# Editing a nanobody against a Halobacillus HPr domain-containing protein

How does a binder grip a surface where oily side chains sit beside charged and polar ones? Covering hydrophobic groups releases water and generally helps, but burying a polar group is costly unless it finds a new partner. That is the problem posed by this site on an HPr domain-containing protein from Halobacillus, which spans strands and neighboring loops.

The target sequence, possibly one domain of the protein: MEVTRMEELSSYQLHLHQPLQTNQVMKLYKLVSKSNQNVYVHQNHLIADSGHLPKLMSFFLLMDINEPLVMIIDGEEVEQTFQEIESSWKDNIAEANCRRRYTDSIINSNSSIFV

The starting nanobody: QVQLVESGGGPVEAGGSLRLSCAASGRTFDVYIYAWFRQAPGKEREFLSVLRLRSGSTSIADSVKGRFTMSRDPAKITVYLQMNGLKPEDTAVYYCAAKRFVPDEPDGGVLLKYDWGQGTQVTVSS

The predicted pose of the binder on its target:
């Protein structure tokens, strides 16, 4: 039996009770840089591509710790990637939930979607 | 916004080939994917192919797999659709599209939103 590779786009909501350290942000950057995944972080008007280090560092410097953080992950094995990030940030995360999950057929459609 | 201009369409004999080009300008650094669609008269717009910019991976619709190939030139912010073995049923207006993440300020969410080109006509004669 051959397992078919499936790409998806999922978003997760995180509440942090304390700011991330630089090495935790660097781990996210390195994880994304070694993968074919896209990982974006978003809060209010801020959005950053986790593969773009200056933007990523600026995002975590400017974010409001009292507001939820949204993480958007696109690619293969999205849940596994989120679990690695969650583990790396375990001491900083107060709460984490999956928000939305979309398959390639929806992402590739001609429709706009909320994430 | 991303502005998209398609070119390379026109009449072609069945069995022939065309390469469509899509030149992108504007806020191209935020683009998540580029895609090609087509719309034949009286039919709904049909997905053909997508290219994910970060990974470089492509997906091709089953209806055109083996005949159509998508690629890009990142130096010129241009994507291509190579169409081989053209058939009369490929006659359509072909659209380039760009999808990007847009913060949705009133609701505080994120929208994954397409910008569309004007299209280029492909007409395949028998």
């Amino acid at each position: 039996m051959e397992v078919t590779r499936m790409e998806e786009l999922s978003s997760y909501q995180l509440h942090l009770h304390q700011p991330l350290q630089t090495n935790q942000v660097m781990k996210l950057y390195k994880l994304v840089s070694k993968s074919n995944q896209n990982v974006y972080v978003h809060q209010n008007h801020l959005i950053a591509d986790s593969g773009h280090l200056p933007k990523l560092m600026s995002f975590f410097l400017l974010m409001d710790i009292n507001e939820p953080l949204v993480m958007i992950i696109d690619g293969e094995e999205v849940e596994q990637t989120f679990q690695e990030i969650e583990s790396s940030w375990k001491d900083n995360i107060a709460e984490a939930n999956c928000r939305r999950r979309y398959t390639d057929s929806i992402i590739n459609s001609n429709s706009s979607i909320f994430v | 916004q991303v502005q998209l201009v398609e070119s390379g369409g026109g009449p072609v004999e069945a069995g022939g080939s065309l390469r469509l080009s899509c030149a992108a300008s504007g806020r191209t650094f935020d683009v998540y994917i580029y895609a090609w669609f087509r719309q034949a008269p009286g039919k709904e717009r049909e997905f053909l192919s997508v290219l994910r910019l970060r990974s470089g991976s492509t997906s091709i619709a089953d209806s055109v797999k083996g005949r159509f190939t998508m690629s890009r030139d990142p130096a010129k912010i241009t994507v291509y659709l190579q169409m081989n073995g053209l058939k009369p049923e490929d006659t359509a207006v072909y659209y380039c599209a760009a999808k990007r993440f847009v913060p949705d300020e009133p609701d505080g969410g994120v929208l994954l939103k397409y910008d569309w080109g004007q299209g280029t006509q492909v007409t395949v004669s028998s």

All structures and binding outcomes here come from computer prediction, with no laboratory measurement behind them. Residues are numbered sequentially along each chain, not by an antibody scheme. Every edit is to the binder, and each mutant is built on and compared with the reference, the best design up to that point.

## Phe29Pro

Q: What happens when proline replaces an aromatic residue in CDR1?

A: Phe29Pro is predicted to bind about as well as the reference, which stays. The phenylalanine only grazes target Lys55, and proline makes no lasting contact, so there seems little to lose.

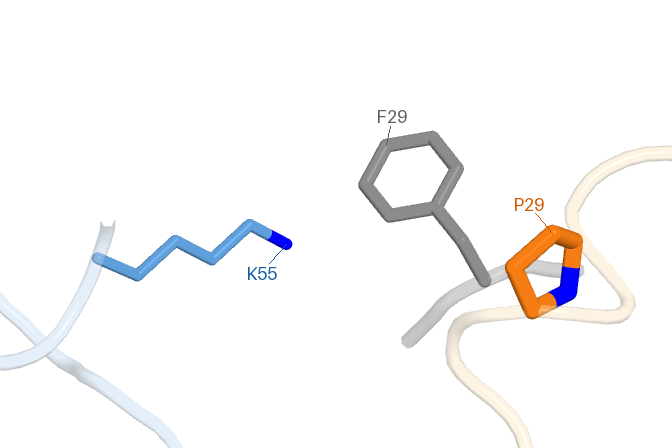
Phe29Pro near target Lys55, with the old side chain gray, the new one orange and target residues blue. Throughout, dashed lines are the polar contacts of just the one model drawn; a bond that most other predictions lack is treated as absent in the text.

## Gly108Thr

Q: What does a branched side chain do in place of this CDR3 glycine?

A: Gly108Thr leaves predicted binding essentially unchanged and is not kept. The glycine backbone hydrogen-bonds to target His42, whereas threonine merely brushes target His42, Val70 and Arg99. Binder Arg52 gains contact with target Asp74, which may offset the lost bond.

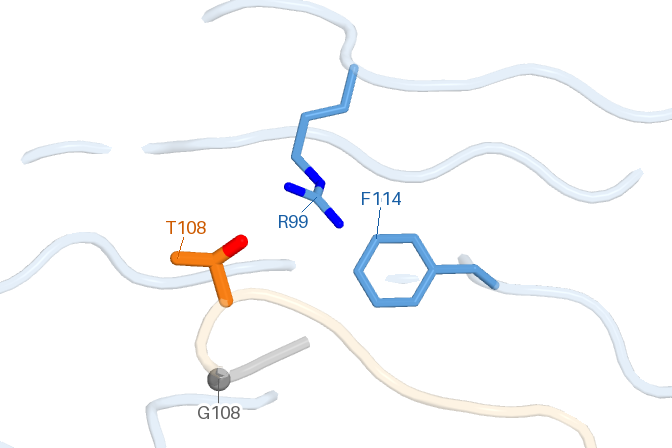
Gly108Thr with target Arg99 and Phe114.

## Tyr114Arg

Q: How does arginine compare with tyrosine at the end of CDR3?

A: Tyr114Arg is predicted to bind about equally well, so the reference stands. Both residues lie against target Asn110, and arginine adds hydrogen bonds to target Ser109 and Ser112. Binder Arg52 and Ser57 gain contacts with target Glu7, while binder Phe101 leaves target Ile47. Extra hydrogen bonds need not add up to a gain, perhaps because exposed groups already have water as a partner.

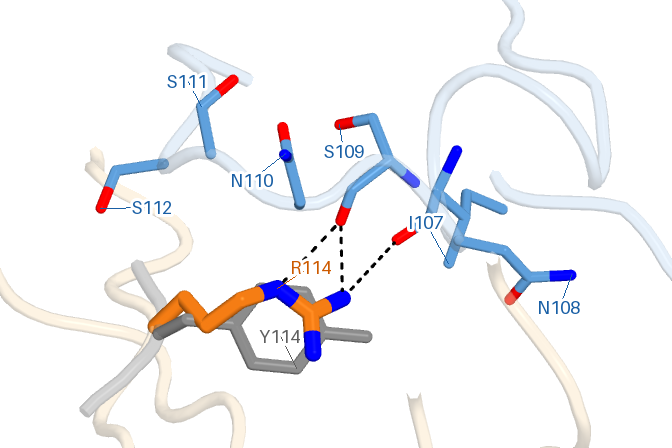
Tyr114Arg beside the target stretch from Ile107 to Ser112.

## Ser57Pro

Q: What does proline do in CDR2?

A: Ser57Pro makes no real difference to predicted binding and is set aside. Serine has only a faint contact with target Glu7, and proline has no consistent partner. In this pose the position appears peripheral.

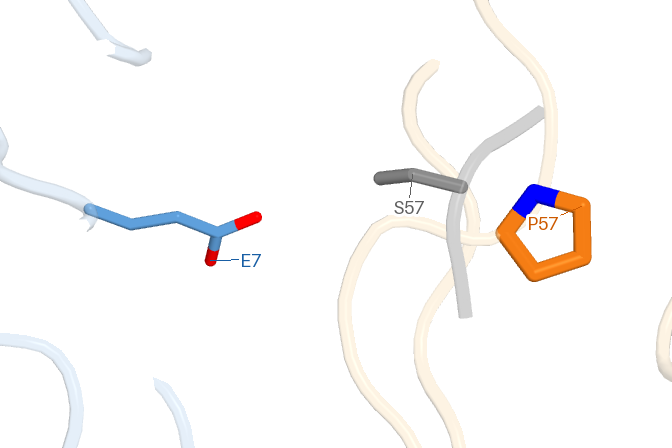
Ser57Pro near target Glu7.

## Tyr32His

Q: What follows from a smaller, more polar ring in CDR1?

A: Tyr32His is predicted to bind on a par with the reference, which is retained. Tyrosine rests against target Asn38 and Asp74 and hydrogen-bonds to the latter. Histidine touches and hydrogen-bonds to both, plus target Tyr40. The richer network may only repay the cost of pulling these groups out of water.

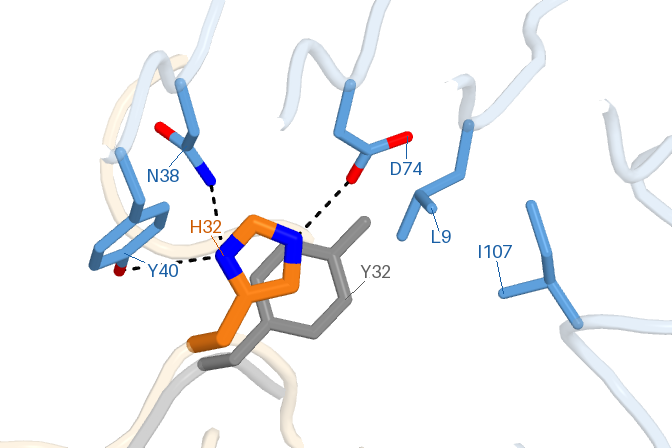
Tyr32His with target Leu9, Asn38, Tyr40, Asp74 and Ile107.

## Gly108Ala

Q: What does adding a single methyl group at position 108 do?

A: With Gly108Ala, predicted binding stays level, and the edit is not carried forward. As with threonine, the backbone bond to target His42 disappears, leaving glancing contacts with target His42 and Asn44. Binder Arg52 settles against target Glu7, possibly compensating.

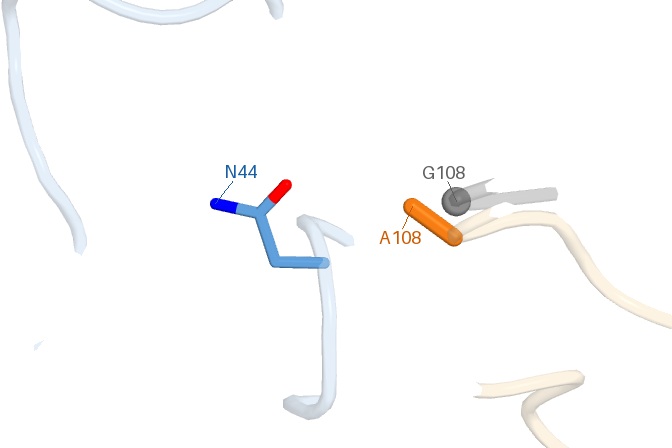
Gly108Ala near target Asn44.

## Pro103Ala/Gly109Arg

Q: What happens when CDR3 gives up a proline and a glycine together?

A: Pro103Ala/Gly109Arg is predicted to bind better and becomes the reference. Position 103 shifts its contact from target Ile47 to His45. Gly109 scarcely reaches target His42, but arginine lies against target Phe114, where its long, flat-tipped side chain plausibly suits the aromatic ring. Binder Arg52 and Ser57 also gain contacts with target Glu7, and binder Phe101 loses target Ile47. Since the edits arrive together, neither can claim the credit alone.

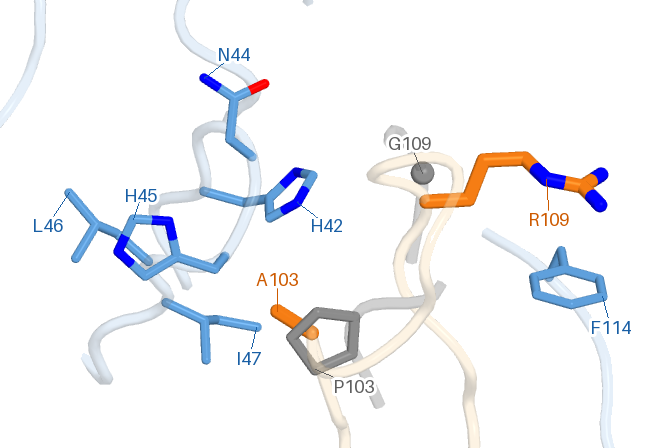
Pro103Ala/Gly109Arg with target His42, Asn44, His45, Leu46, Ile47 and Phe114.

## Phe101Arg/Arg109Ala

Q: What if CDR3 carries its arginine at 101, with alanine at 109?

A: Phe101Arg/Arg109Ala is predicted to bind far worse and is dropped. In the reference, binder Phe101 sits on target Leu9, Tyr40 and Ile72, and binder Arg109 on target Phe114. The mutant cannot be placed on the target with confidence, so its contacts are unknown. A charge on that hydrophobic patch is a plausible cause, but both edits could contribute.

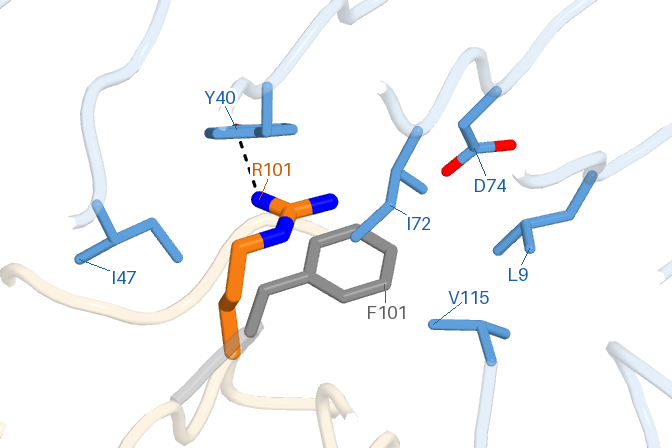
The Phe101Arg edit with target Leu9, Tyr40, Ile47, Ile72, Asp74 and Val115.

## Ser55Thr

Q: How does an extra methyl group on a CDR2 serine play out?

A: Ser55Thr is predicted to bind worse, and serine stays. Serine fits against target Asn36, while threonine only skims target Ser35 and Asn36. Binder Arg52 gains hydrogen bonds to target Asn36 and Asn38, but framework residues Phe37 and Phe47 lose their contacts with target Asn108, Ser109 and Asn110. The branch may nudge the whole binder into a less favorable position.

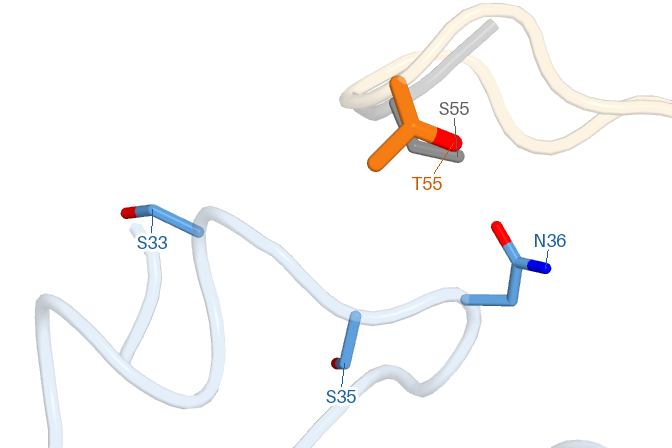
Ser55Thr with target Ser33, Ser35 and Asn36, the old binder overlaid on the new pose.

## Phe101Tyr/Arg109Phe

Q: What about tyrosine at 101 paired with phenylalanine at 109?

A: Predicted binding is far worse for Phe101Tyr/Arg109Phe, which is discarded. No reliable pose emerges to compare with binder Phe101 on target Leu9, Tyr40 and Ile72, or binder Arg109 on target Phe114. Tyrosine's hydroxyl might fit the hydrophobic patch poorly, but the second edit prevents a firm conclusion.

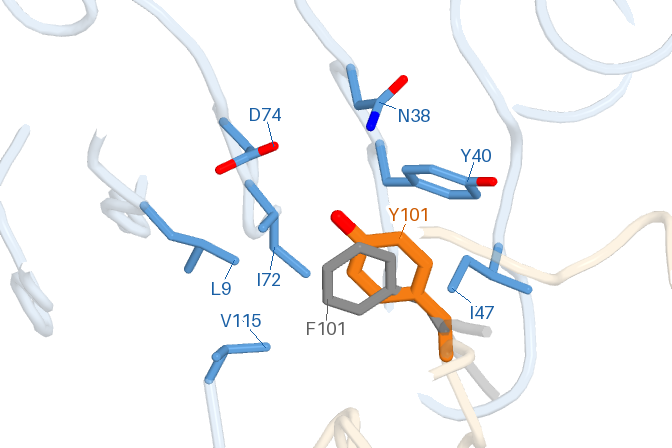
The Phe101Tyr edit with target Leu9, Asn38, Tyr40, Ile47, Ile72, Asp74 and Val115.

## Gly108Ser

Q: How does a small polar side chain fare at position 108?

A: Gly108Ser is predicted to bind worse, so glycine remains. The backbone bond to target His42 again gives way to slight contacts with target His42 and Asn44, and binder Phe37 loses target Ser109. Threonine and alanine lose the same bond without a penalty, so that alone does not explain the result. Those mutants were built on an earlier reference, which may matter.

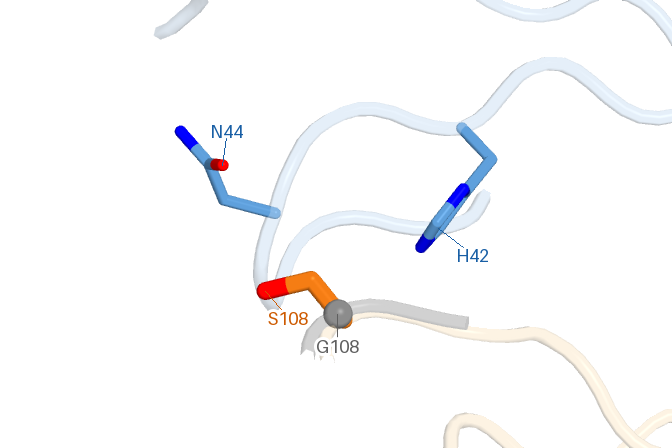
Gly108Ser with target His42 and Asn44.

## Tyr32Asn

Q: What happens when a short amide replaces the ring at position 32?

A: Tyr32Asn is predicted to bind better and takes over as the reference. Asparagine gives up tyrosine's contacts with target Asn38 and Asp74 and hydrogen-bonds to target Asp49 instead. Binder Ile33 now meets target Asn38, and binder Arg52 hydrogen-bonds to that residue and the backbone of target Asp74, although binder Phe37 loses target Ser109 and Asn110. Removing the ring may let neighbors move in, whereas histidine still occupies tyrosine's spot.

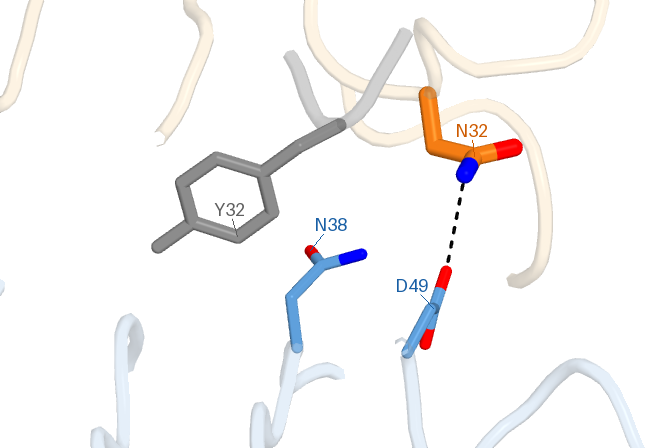
Tyr32Asn with target Asn38 and Asp49, the old binder overlaid on the new pose.

## Tyr114Ile

Q: What does a branched hydrocarbon do at position 114?

A: Tyr114Ile is predicted to bind worse and is not adopted. In this reference, tyrosine hydrogen-bonds to the backbone of target Ile107. Isoleucine instead touches target Ile107 and Ser111, with a backbone bond to the latter. Despite new contacts elsewhere, framework residues Phe47 and Trp116 lose target Asn108 and Asn110. Given the earlier arginine result, this loop may prefer a long side chain with a polar tip.

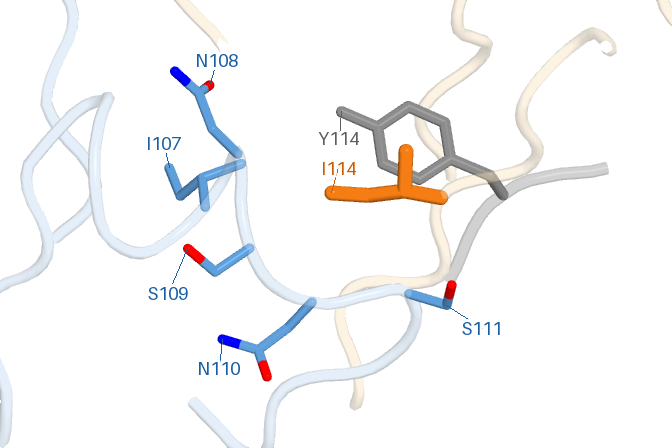
Tyr114Ile beside the target stretch from Ile107 to Ser111.

## Val110Ala

Q: What comes of trimming a valine in CDR3?

A: Val110Ala is predicted to bind better, making it the new reference. Valine contacts target His42, Ile47 and Ile72. Alanine lets go of both isoleucines, keeps the backbone bond to target Val115, and adds a backbone hydrogen bond to target His42. Binder Ala103 gains target His45, while binder Phe47 loses target Asn108. The smaller side chain probably lets the loop sit closer to the histidines.

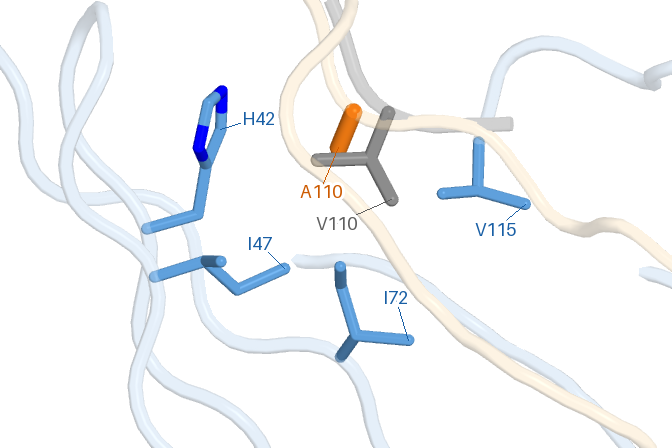
Val110Ala with target His42, Ile47, Ile72 and Val115.

## Leu111Asn

Q: How does a polar residue of similar size compare with this CDR3 leucine?

A: The prediction for Leu111Asn is worse binding, so leucine is retained. Leucine covers target Ser112 and Phe114, while asparagine keeps only the phenylalanine. Binder Arg52 also loses its packing against target Asp74. An amide is probably a poorer match than a hydrocarbon for this aromatic surface.

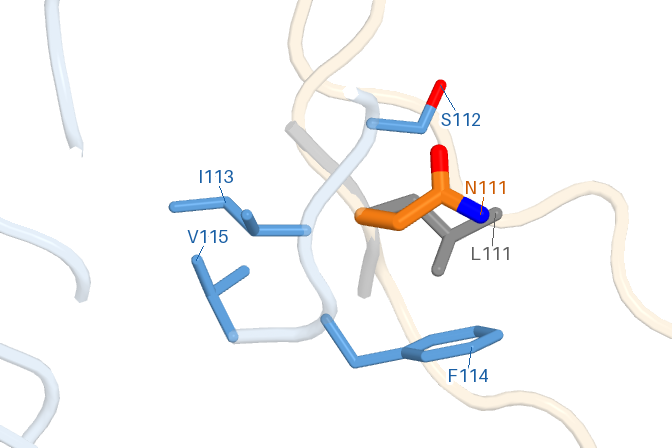
Leu111Asn with target Ser112, Ile113, Phe114 and Val115.

## Ile33Val

Q: What does removing one carbon from this CDR1 side chain do?

A: Ile33Val is predicted to bind worse, and the reference holds. Isoleucine rests on target Asn38, but valine hardly reaches target Asn38 or Asp74. Binder Ala103 also loses target Ile47, though binder Tyr114 gains a backbone bond to target Ser111. Isoleucine's extra length seems to fill a gap.

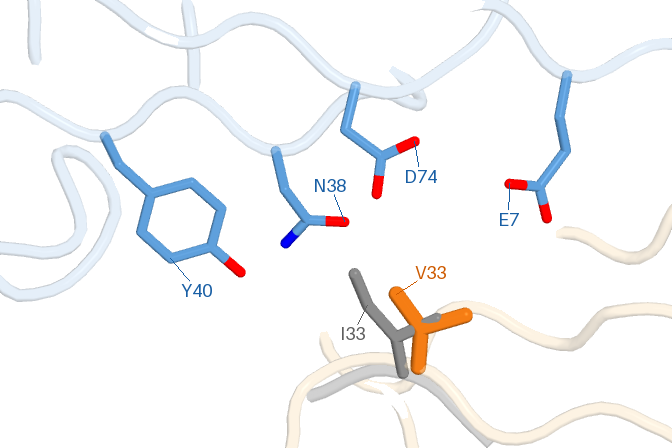
Ile33Val with target Glu7, Asn38, Tyr40 and Asp74.

## Phe101Asn

Q: What happens when position 101 alone changes, to asparagine?

A: Phe101Asn is predicted to bind far worse and is rejected. Phenylalanine spans target Leu9, Tyr40, Ile72, Asp74 and Val115, of which asparagine retains only Tyr40. The loss spreads, as binder Asn32, Ile33 and Val50 part from target Asp49, Asn38 and Glu7, respectively. This single edit suggests that the ring anchors the interface, consistent with both double mutants at this position.

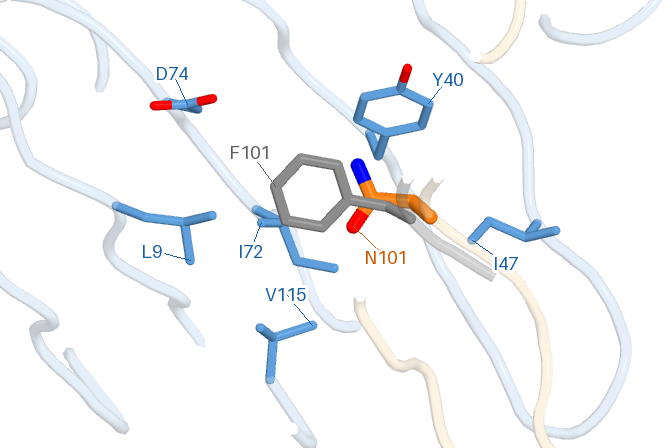
Phe101Asn with target Leu9, Tyr40, Ile47, Ile72, Asp74 and Val115.

## What this target wants from a binder

The best design carries Tyr32Asn/Pro103Ala/Gly109Arg/Val110Ala. It is predicted to bind far better than the starting nanobody, with moderate confidence in the modelled interface.

Its sequence: QVQLVESGGGPVEAGGSLRLSCAASGRTFDVNIYAWFRQAPGKEREFLSVLRLRSGSTSIADSVKGRFTMSRDPAKITVYLQMNGLKPEDTAVYYCAAKRFVADEPDGRALLKYDWGQGTQVTVSS

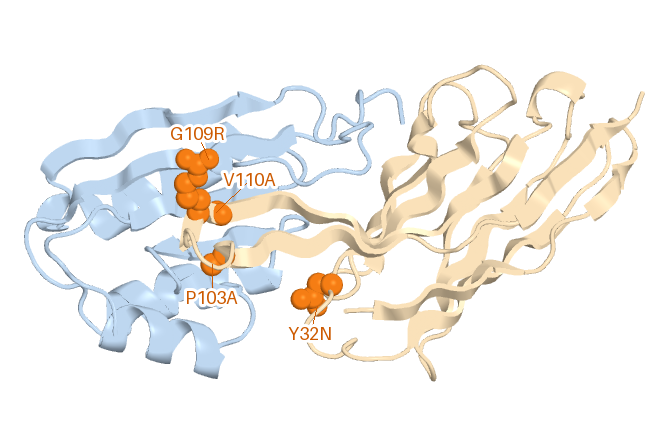
The final complex, with the target pale blue, the binder pale orange and side chains that differ from the start as orange spheres.

Above all, the predictions favor phenylalanine at binder position 101, covering the patch of target Leu9, Tyr40, Ile72 and Val115. Further along CDR3, they favor a small alanine at 110 beside target His42 and a hydrophobic leucine at 111 on target Phe114. The backbones of binder Ala110 and Leu112 pair with target Val115 and Ile113. Binder Ala103 and Arg109 are favored as a pair.

On the polar side, the predictions favor a short amide at binder position 32 for target Asp49, with isoleucine at 33 to reach target Asn38. In the model, binder Arg52, Arg54 and Lys99 supply salt bridges to target Glu7, Asp49 and Asp74, although no edit tests them.

The predictions argue against putting polar residues at 101 or 111, shortening Ile33, branching Ser55 or placing isoleucine at 114, and nothing tried at 108 beats glycine. They favor a close fit of the right chemistry over simply adding contacts.